# Designing a minibinder against a Desulfurococcus SirA family protein

A protein surface that mixes aliphatic and charged side chains poses a double problem: a binder must cover the nonpolar parts closely without cutting charged groups off from water or from a partner. The site studied here, on a SirA family protein from Desulfurococcus, was such a surface. All structures and binding outcomes below were predicted by computation, and none was measured.

Target sequence: MVIVVLQLDLTKAGGCSDNPLSRLISIIKEKENDEVEVTTTPEIIPQGLAQLLGNRYGYKVSVKTVENNRIIYVFKKS

Starting sequence of the 82-residue minibinder: NNSKEEIYRFISDLFEEGEYSFEDGEEAMEILFEFLEKIAPEEDVRILKNLFKEAVKKKDEKELNAVFIVAKYIILDYLEQQ

A model of the two together, with the target as the first chain:
């Protein structure tokens, strides 16, 4: 059995109707993915909010830093 | 359930304009936090309040909007449970 990891890059939002944070919340609220790896910035998702969302929707959240202005949050189903 | 409909209308009014000015945001957030304190864990409300204060201090509209979005989902989740 293969664990499915959804990779989501919120820094490349080119659509004018998408809210990156709302999109992430919808994905983790539905709980269809065992793991979601989110590339974003602290301005789009502050670390405190990422942790709040994980605790609220049943995910353990870990943090990886890629570059000065980018951060990766890893949401793993608890 | 009059209370549920009033809350939903209040939330819709708060988010109707899309973007929020910091002047308008302070009044809206005061009302919003008063309600959030009744329906959400104390820790979650404290996190949102601190982020709101930081967003205002830094004049960071993206962080302000993030706080509003998370608050919106907290209230929507509450309404779905009622």
């Amino acid at each position: 059995m293969v664990i499915v990891v959804l990779q989501l890059d919120l820094t490349k939002a080119g659509g004018c109707s998408d809210n990156p944070l709302s999109r992430l919340i919808s994905i983790i609220k539905e709980k269809e993915n065992d793991e979601v790896e989110v590339t974003t910035t602290p301005e789009i998702i502050p670390q405190g909010l990422a942790q709040l969302l994980g605790n609220r929707y049943g995910y353990k959240v870990s943090v990886k830093t890629v570059e000065n202005n980018r951060i990766i949050y890893v949401f793993k189903k608890s | 359930n009059n209370s549920k409909e009033e809350i939903y209308r209040f939330i819709s009014d708060l988010f109707e304009e899309g973007e929020y000015s910091f002047e308008d945001g302070e009044e809206a957030m005061e009302i919003l936090f008063e309600f959030l304190e009744k329906i959400a864990p104390e820790e979650d409300v404290r996190i949102l309040k601190n982020l709101f204060k930081e967003a205002v201090k830094k004049k960071d509209e993206k962080e302000l909007n993030a706080v509003f979005i998370v608050a919106k989902y907290i209230i929507l989740d509450y309404l779905e449970q009622q």

The binder's third helix lay against target Pro46, Leu49 and Leu52. Its fourth helix ran from target Glu43, past Leu21 and Ile25, to Lys29, Arg56 and Tyr57. Each candidate was made from the parent sequence, the best design up to that point, and compared with it. All substitutions refer to the binder.

## The two contacting helices

The candidate L48Y/L51M/D77E/E80Y was expected to reduce affinity sharply. Binder Leu48 and Leu51 had covered target Leu52, Pro46 and Leu49, while Asp77 formed salt bridges with target Lys29 and Arg56, and Glu80 with Lys29. No reliable complex emerged, and disturbed packing could not be separated from disturbed charge pairing.

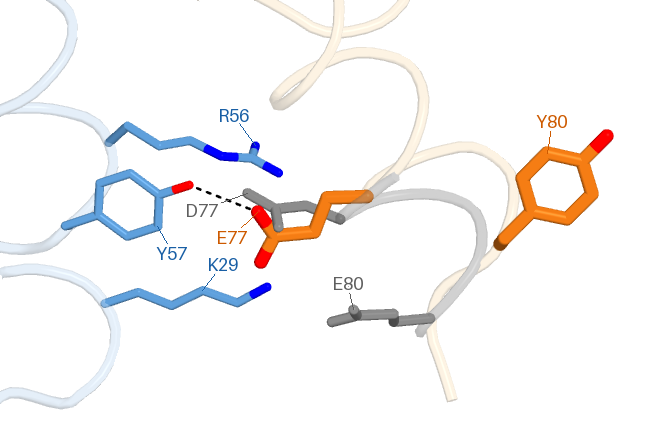
D77E and E80Y near target Lys29, Arg56 and Tyr57, with old side chains gray, new ones orange and target residues blue. Dashes in these pictures mark polar contacts in a single prediction; the discussion ignores those that don't recur across predictions.

D44E/L51N/E63K/Y73R also ranked far worse. The binder adopted a different pose, in which none of the new side chains kept a stable contact. Binder Tyr73 had rested on target Ser22 and Ile25, and a charged arginine may have suited that partly nonpolar spot poorly.

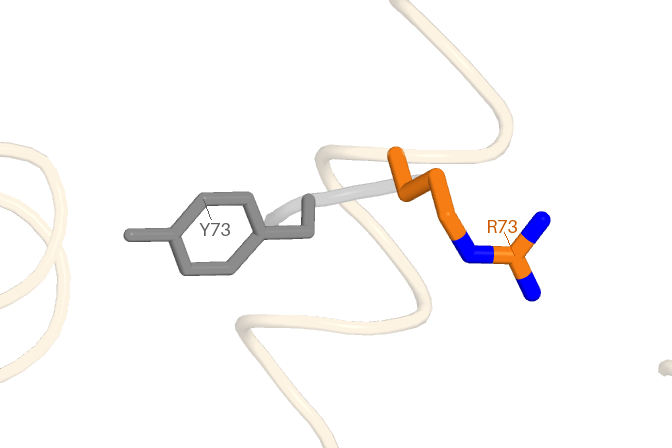
Y73R, with the old binder laid onto the new pose and no target residue close enough to draw.

For D60E/V67A/I69M/E80A, the predicted effect was strongly negative, and the binder could not be placed with confidence. Binder Asp60 and Val67 had only grazed the target. Ile69, however, had lain against target Asn19 and Leu21, and alanine at position 80 could not replace the salt bridge to target Lys29.

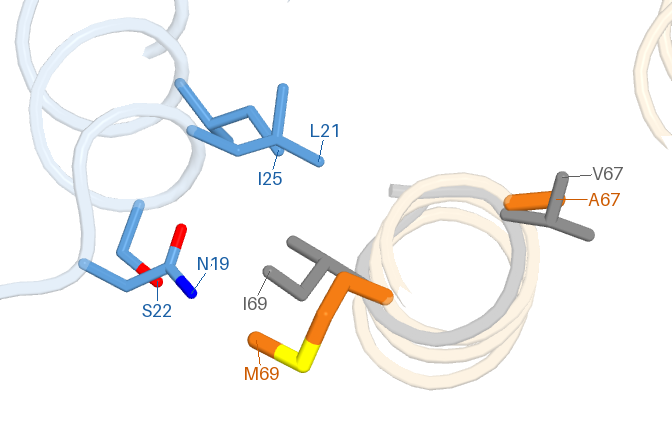
I69M and V67A, shown with target Asn19, Leu21, Ser22 and Ile25.

L48N/K62L/V67I/Y73H was predicted to be highly deleterious. It altered the binder side chains facing target Leu52, Glu43, Leu49 and Ile25, and left no trustworthy pose. Replacing Leu48 with a polar amide plausibly cost hydrophobic contact with target Leu52, although it was not tested alone.

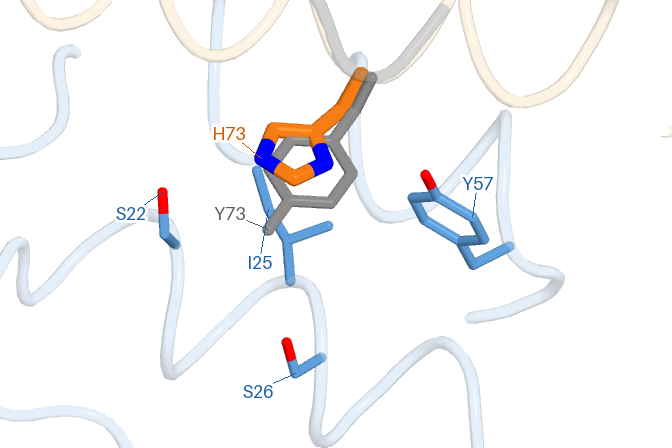
Y73H beside target Ser22, Ile25, Ser26 and Tyr57.

## Around target Leu52 and Arg56

D44E/I47V/D60E/A66V was predicted to be neutral. The longer binder Glu44 reached target Arg56 to form a salt bridge, Val47 kept the contact with target Leu52, and Val66 settled against target Leu21. Meanwhile, binder Val70 lost touch with target Leu53, and Glu60 made no lasting contact. Gains and losses may have cancelled, so the parent sequence was retained.

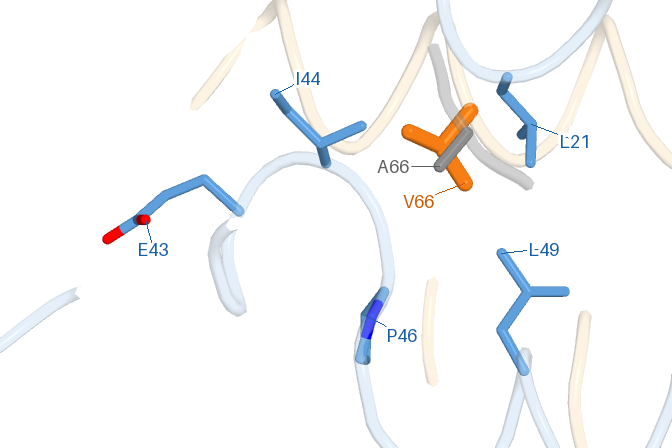
A66V among target Leu21, Glu43, Ile44, Pro46 and Leu49.

With I74D/D77E, a large reduction in affinity was expected. Binder Ile74 had lain against target Arg56, and Asp77 had hydrogen-bonded to target Tyr57 in addition to its salt bridges. Despite the extra negative charge facing this basic patch, no convincing complex formed. The patch seemingly required a particular geometry or a nonpolar neighbour as well as opposite charge.

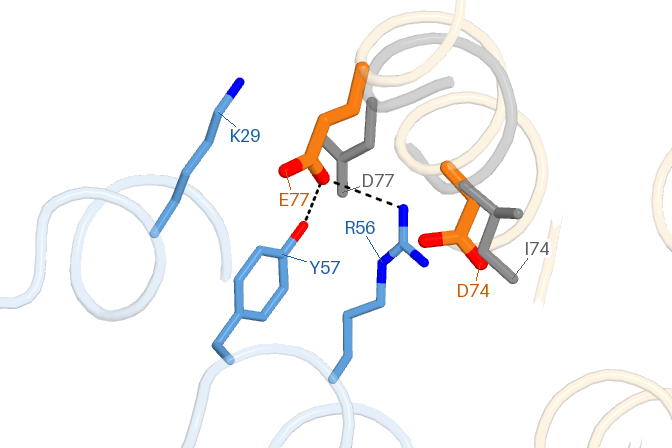
D77E and I74D facing target Lys29, Arg56 and Tyr57.

E27A/I47T left the ranking essentially unchanged. Binder position 27, in the second helix, stayed clear of the target. Threonine, branched like isoleucine, preserved the contact with target Leu52 and added one with Gly48, while binder Asp60 drew close to the like-charged target Glu43. Position 47 evidently tolerated a smaller, more polar residue.

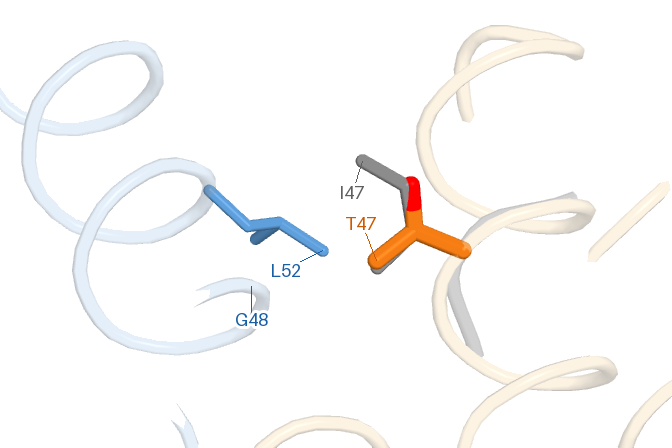
I47T next to target Gly48 and Leu52.

## The patch around target Pro46 and Leu49

L48Y/L51Y/E63R/E80D ranked much worse and gave no dependable pose. Aromatic rings replaced the binder leucines over target Pro46, Leu49 and Leu52, where they may have been too bulky. The candidate also shortened the acid paired with target Lys29 and reversed a charge near target Glu43, obscuring the cause.

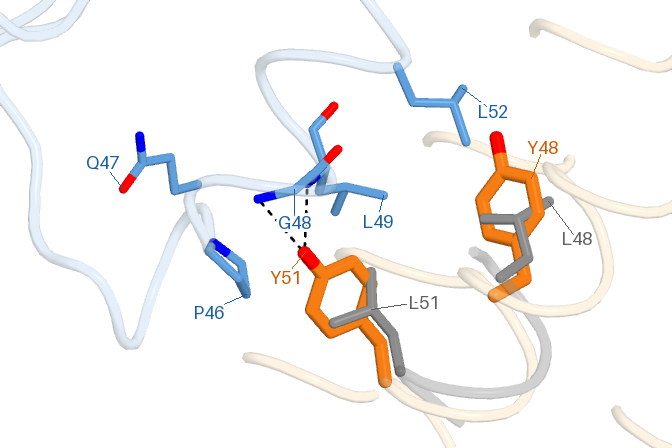
L51Y and L48Y over target Pro46, Gln47, Gly48, Leu49 and Leu52.

The predicted effect of L48W/V67M/V70I/E80Q was severely negative. Binder Val70 had fitted against target Leu49 and Leu53, with Val67 at the edge of Leu49 and Leu48 on Leu52. Enlarging all three may have crowded the patch, and Gln80 lacked the charge to pair with target Lys29. The resulting pose was too uncertain to distinguish these explanations.

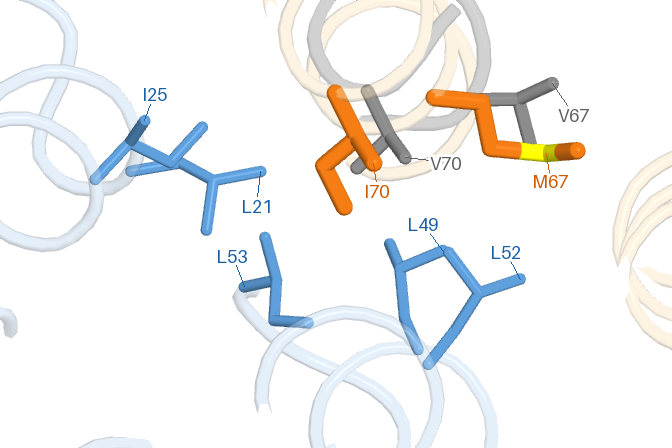
V70I and V67M with target Leu21, Ile25, Leu49, Leu52 and Leu53.

D44Q/A66E/V70F/Y73I was expected to reduce affinity greatly, and its placement was likewise uncertain. Binder Ala66 had sat just above target Leu21, Ile44, Pro46 and Leu49, a poor environment for a carboxylate. Phe70 may also have overfilled the space that valine occupied beside target Leu49 and Leu53.

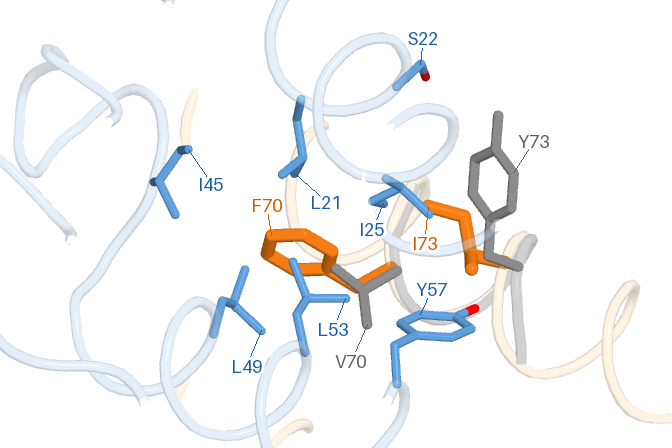
V70F and Y73I laid onto the earlier design's pose, near target Leu21, Ile25, Leu49, Leu53 and Tyr57.

L48I/A66V ranked far below the parent sequence. Both substitutions introduced branching near the backbone, opposite target Leu52 and Leu21 respectively, and no credible complex was obtained. Because Val66 had been tolerated in an earlier combination, the former contacts did not readily explain so large a loss.

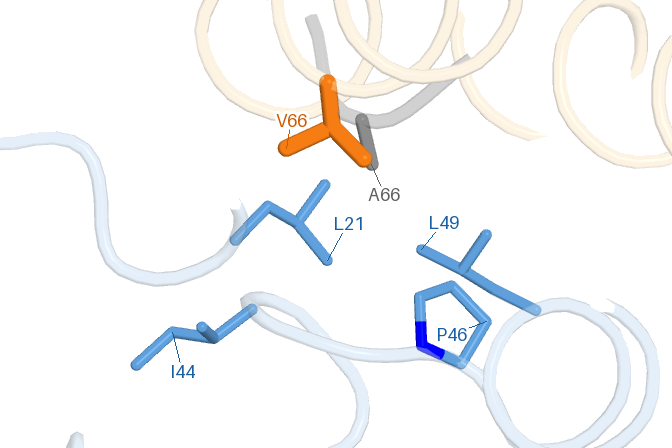
A66V near target Leu21, Ile44, Pro46 and Leu49.

## The borders at target Glu43 and Asn19

D60S/E63K had no appreciable predicted effect. Both binder acids had been at the fringe of target Glu43. Ser60 made no persistent contact, and Lys63 leaned on Glu43 without forming a salt bridge, perhaps explaining why the charge reversal brought no advantage.

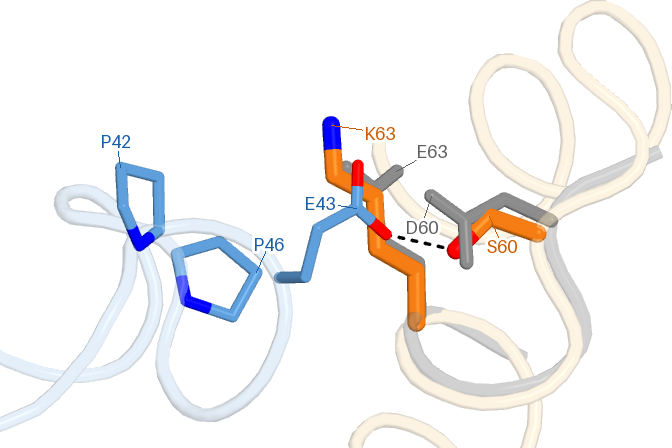
E63K and D60S near target Pro42, Glu43 and Pro46.

K4L/L51N/I69T/Y73H was expected to enhance affinity and became the parent sequence. Binder Thr69 donated or accepted a hydrogen bond at target Asn19, which isoleucine's side chain could not do, while touching Leu21 and Ser22. His73 stayed on target Ile25, Asn51 kept Leu49 but released Pro46, and Leu4 lay outside the interface. Binder Ile47 also reached target Gly48, and Asp60 moved against Glu43.

The new hydrogen bond was a plausible source of the predicted gain, though no substitution was isolated. L51N and Y73H had each appeared in much poorer candidates, a reminder that a combination's outcome need not apply to each member.

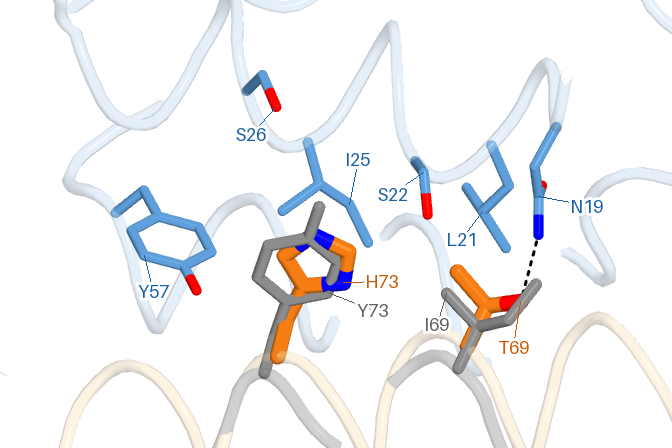
I69T and Y73H with target Asn19, Leu21, Ser22, Ile25, Ser26 and Tyr57.

On this new background, L48I/N51D was predicted to be neutral and was not adopted. Binder Ile48 maintained the contact with target Leu52, Asp51 touched both Pro46 and Leu49, and Asp60 eased away from target Glu43. The earlier result with L48I therefore seemed to depend on context.

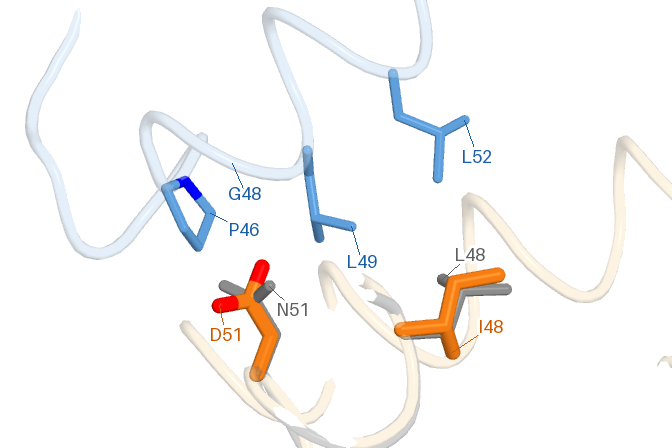
N51D and L48I beside target Pro46, Gly48, Leu49 and Leu52.

F15L/D60S ranked better and was carried forward. Serine removed a binder loop charge that had sat close to target Glu43. Binder Asp44 gained a salt bridge with target Arg56, while Glu63 lost a backbone hydrogen bond to Glu43. Relief of repulsion may have helped, but D60S had earlier belonged to a neutral pair, and Leu15, away from the target, could have acted through the binder's fold.

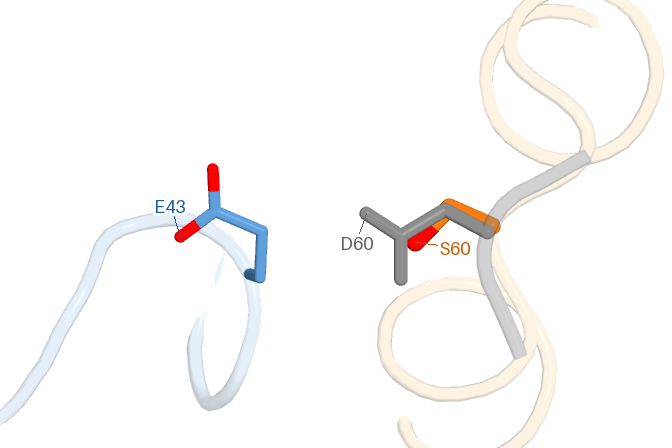
D60S beside target Glu43.

## Along the fourth helix

A66Y/T69L/I74F/D77S was predicted to be strongly deleterious. The binder shifted to another pose, and all four positions lost their contacts. Leu69 could not reproduce the hydrogen bond to target Asn19, nor Ser77 the salt bridges to Lys29 and Arg56. The rings at positions 66 and 74 may also have crowded target Pro46 and Arg56.

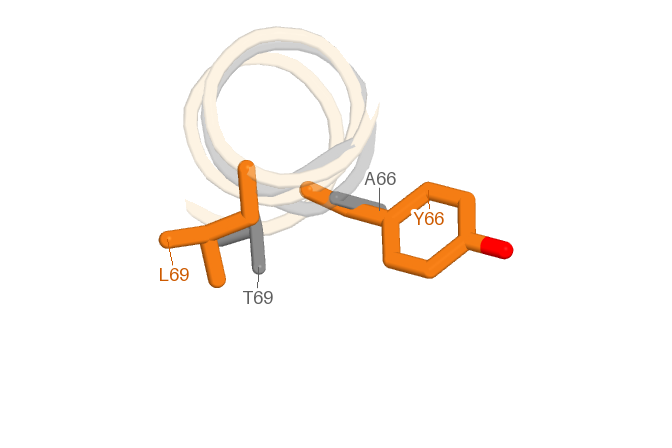
A66Y and T69L, with the old binder laid onto the new pose and no target residue near enough to draw.

For K62A/F68L the predicted effect was positive, and both substitutions were kept. Binder Ala62 touched target Glu43 as lysine had, so no salt bridge was sacrificed, and position 68 remained out of contact. The contacts did not account for the improvement, although alanine's preference for helices or altered internal packing might have contributed.

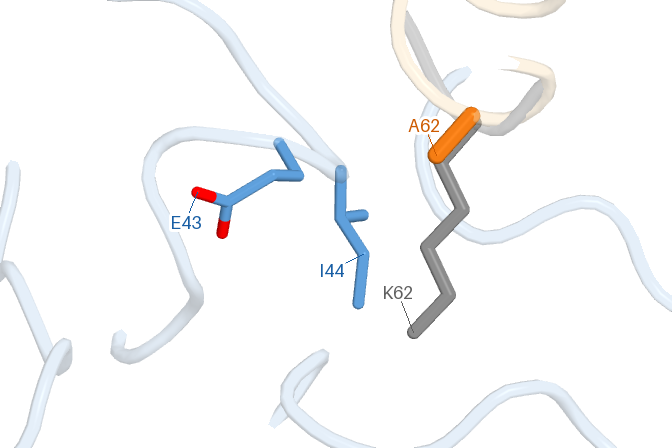
K62A near target Glu43 and Ile44.

## What the target asks of a binder

The best design carried K4L/F15L/L51N/D60S/K62A/F68L/I69T/Y73H. It ranked far better than the starting design and had a confidently predicted interface, in which binder His73 also hydrogen-bonded to target Ser22.

Final sequence: NNSLEEIYRFISDLLEEGEYSFEDGEEAMEILFEFLEKIAPEEDVRILKNNFKEAVKKKSEAELNAVLTVAKHIILDYLEQQ

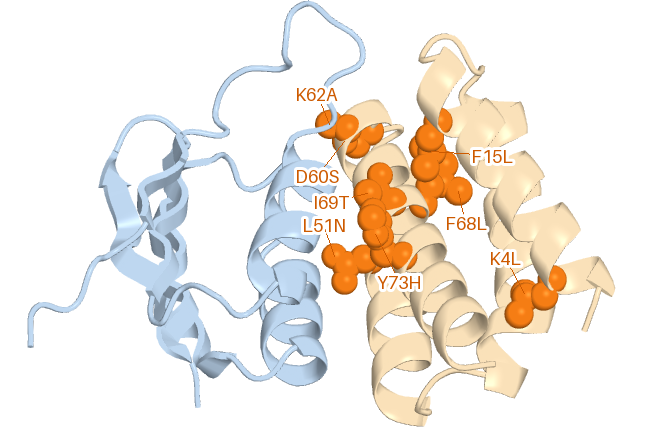
The final complex, with the target pale blue, the binder pale orange and side chains that differ from the start as orange spheres.

The predictions favored a compact nonpolar center: binder Ile47 and Leu48 on target Leu52, Ala66 on Pro46, and Val70 on Leu49, Leu52 and Leu53. At the basic end, they favored keeping binder Asp77 against target Lys29, Arg56 and Tyr57, with Glu80 paired to Lys29, and Ile74 and Asp44 beside Arg56. Every candidate that altered position 67, 70, 74, 77 or 80 ranked far worse, although always with other substitutions present.

Toward the borders, the predictions favored polar residues of modest size: binder Thr69 at target Asn19, His73 at Ser22 and Ile25, and Asn51 at Leu49, along with small, uncharged residues at positions 60 and 62 near target Glu43. With the caution that these trends came from combined substitutions, they argued against aromatic bulk at binder positions 48, 51, 66, 70 and 74, against charge at position 66, and against changing the length or charge of the acids that meet target Lys29.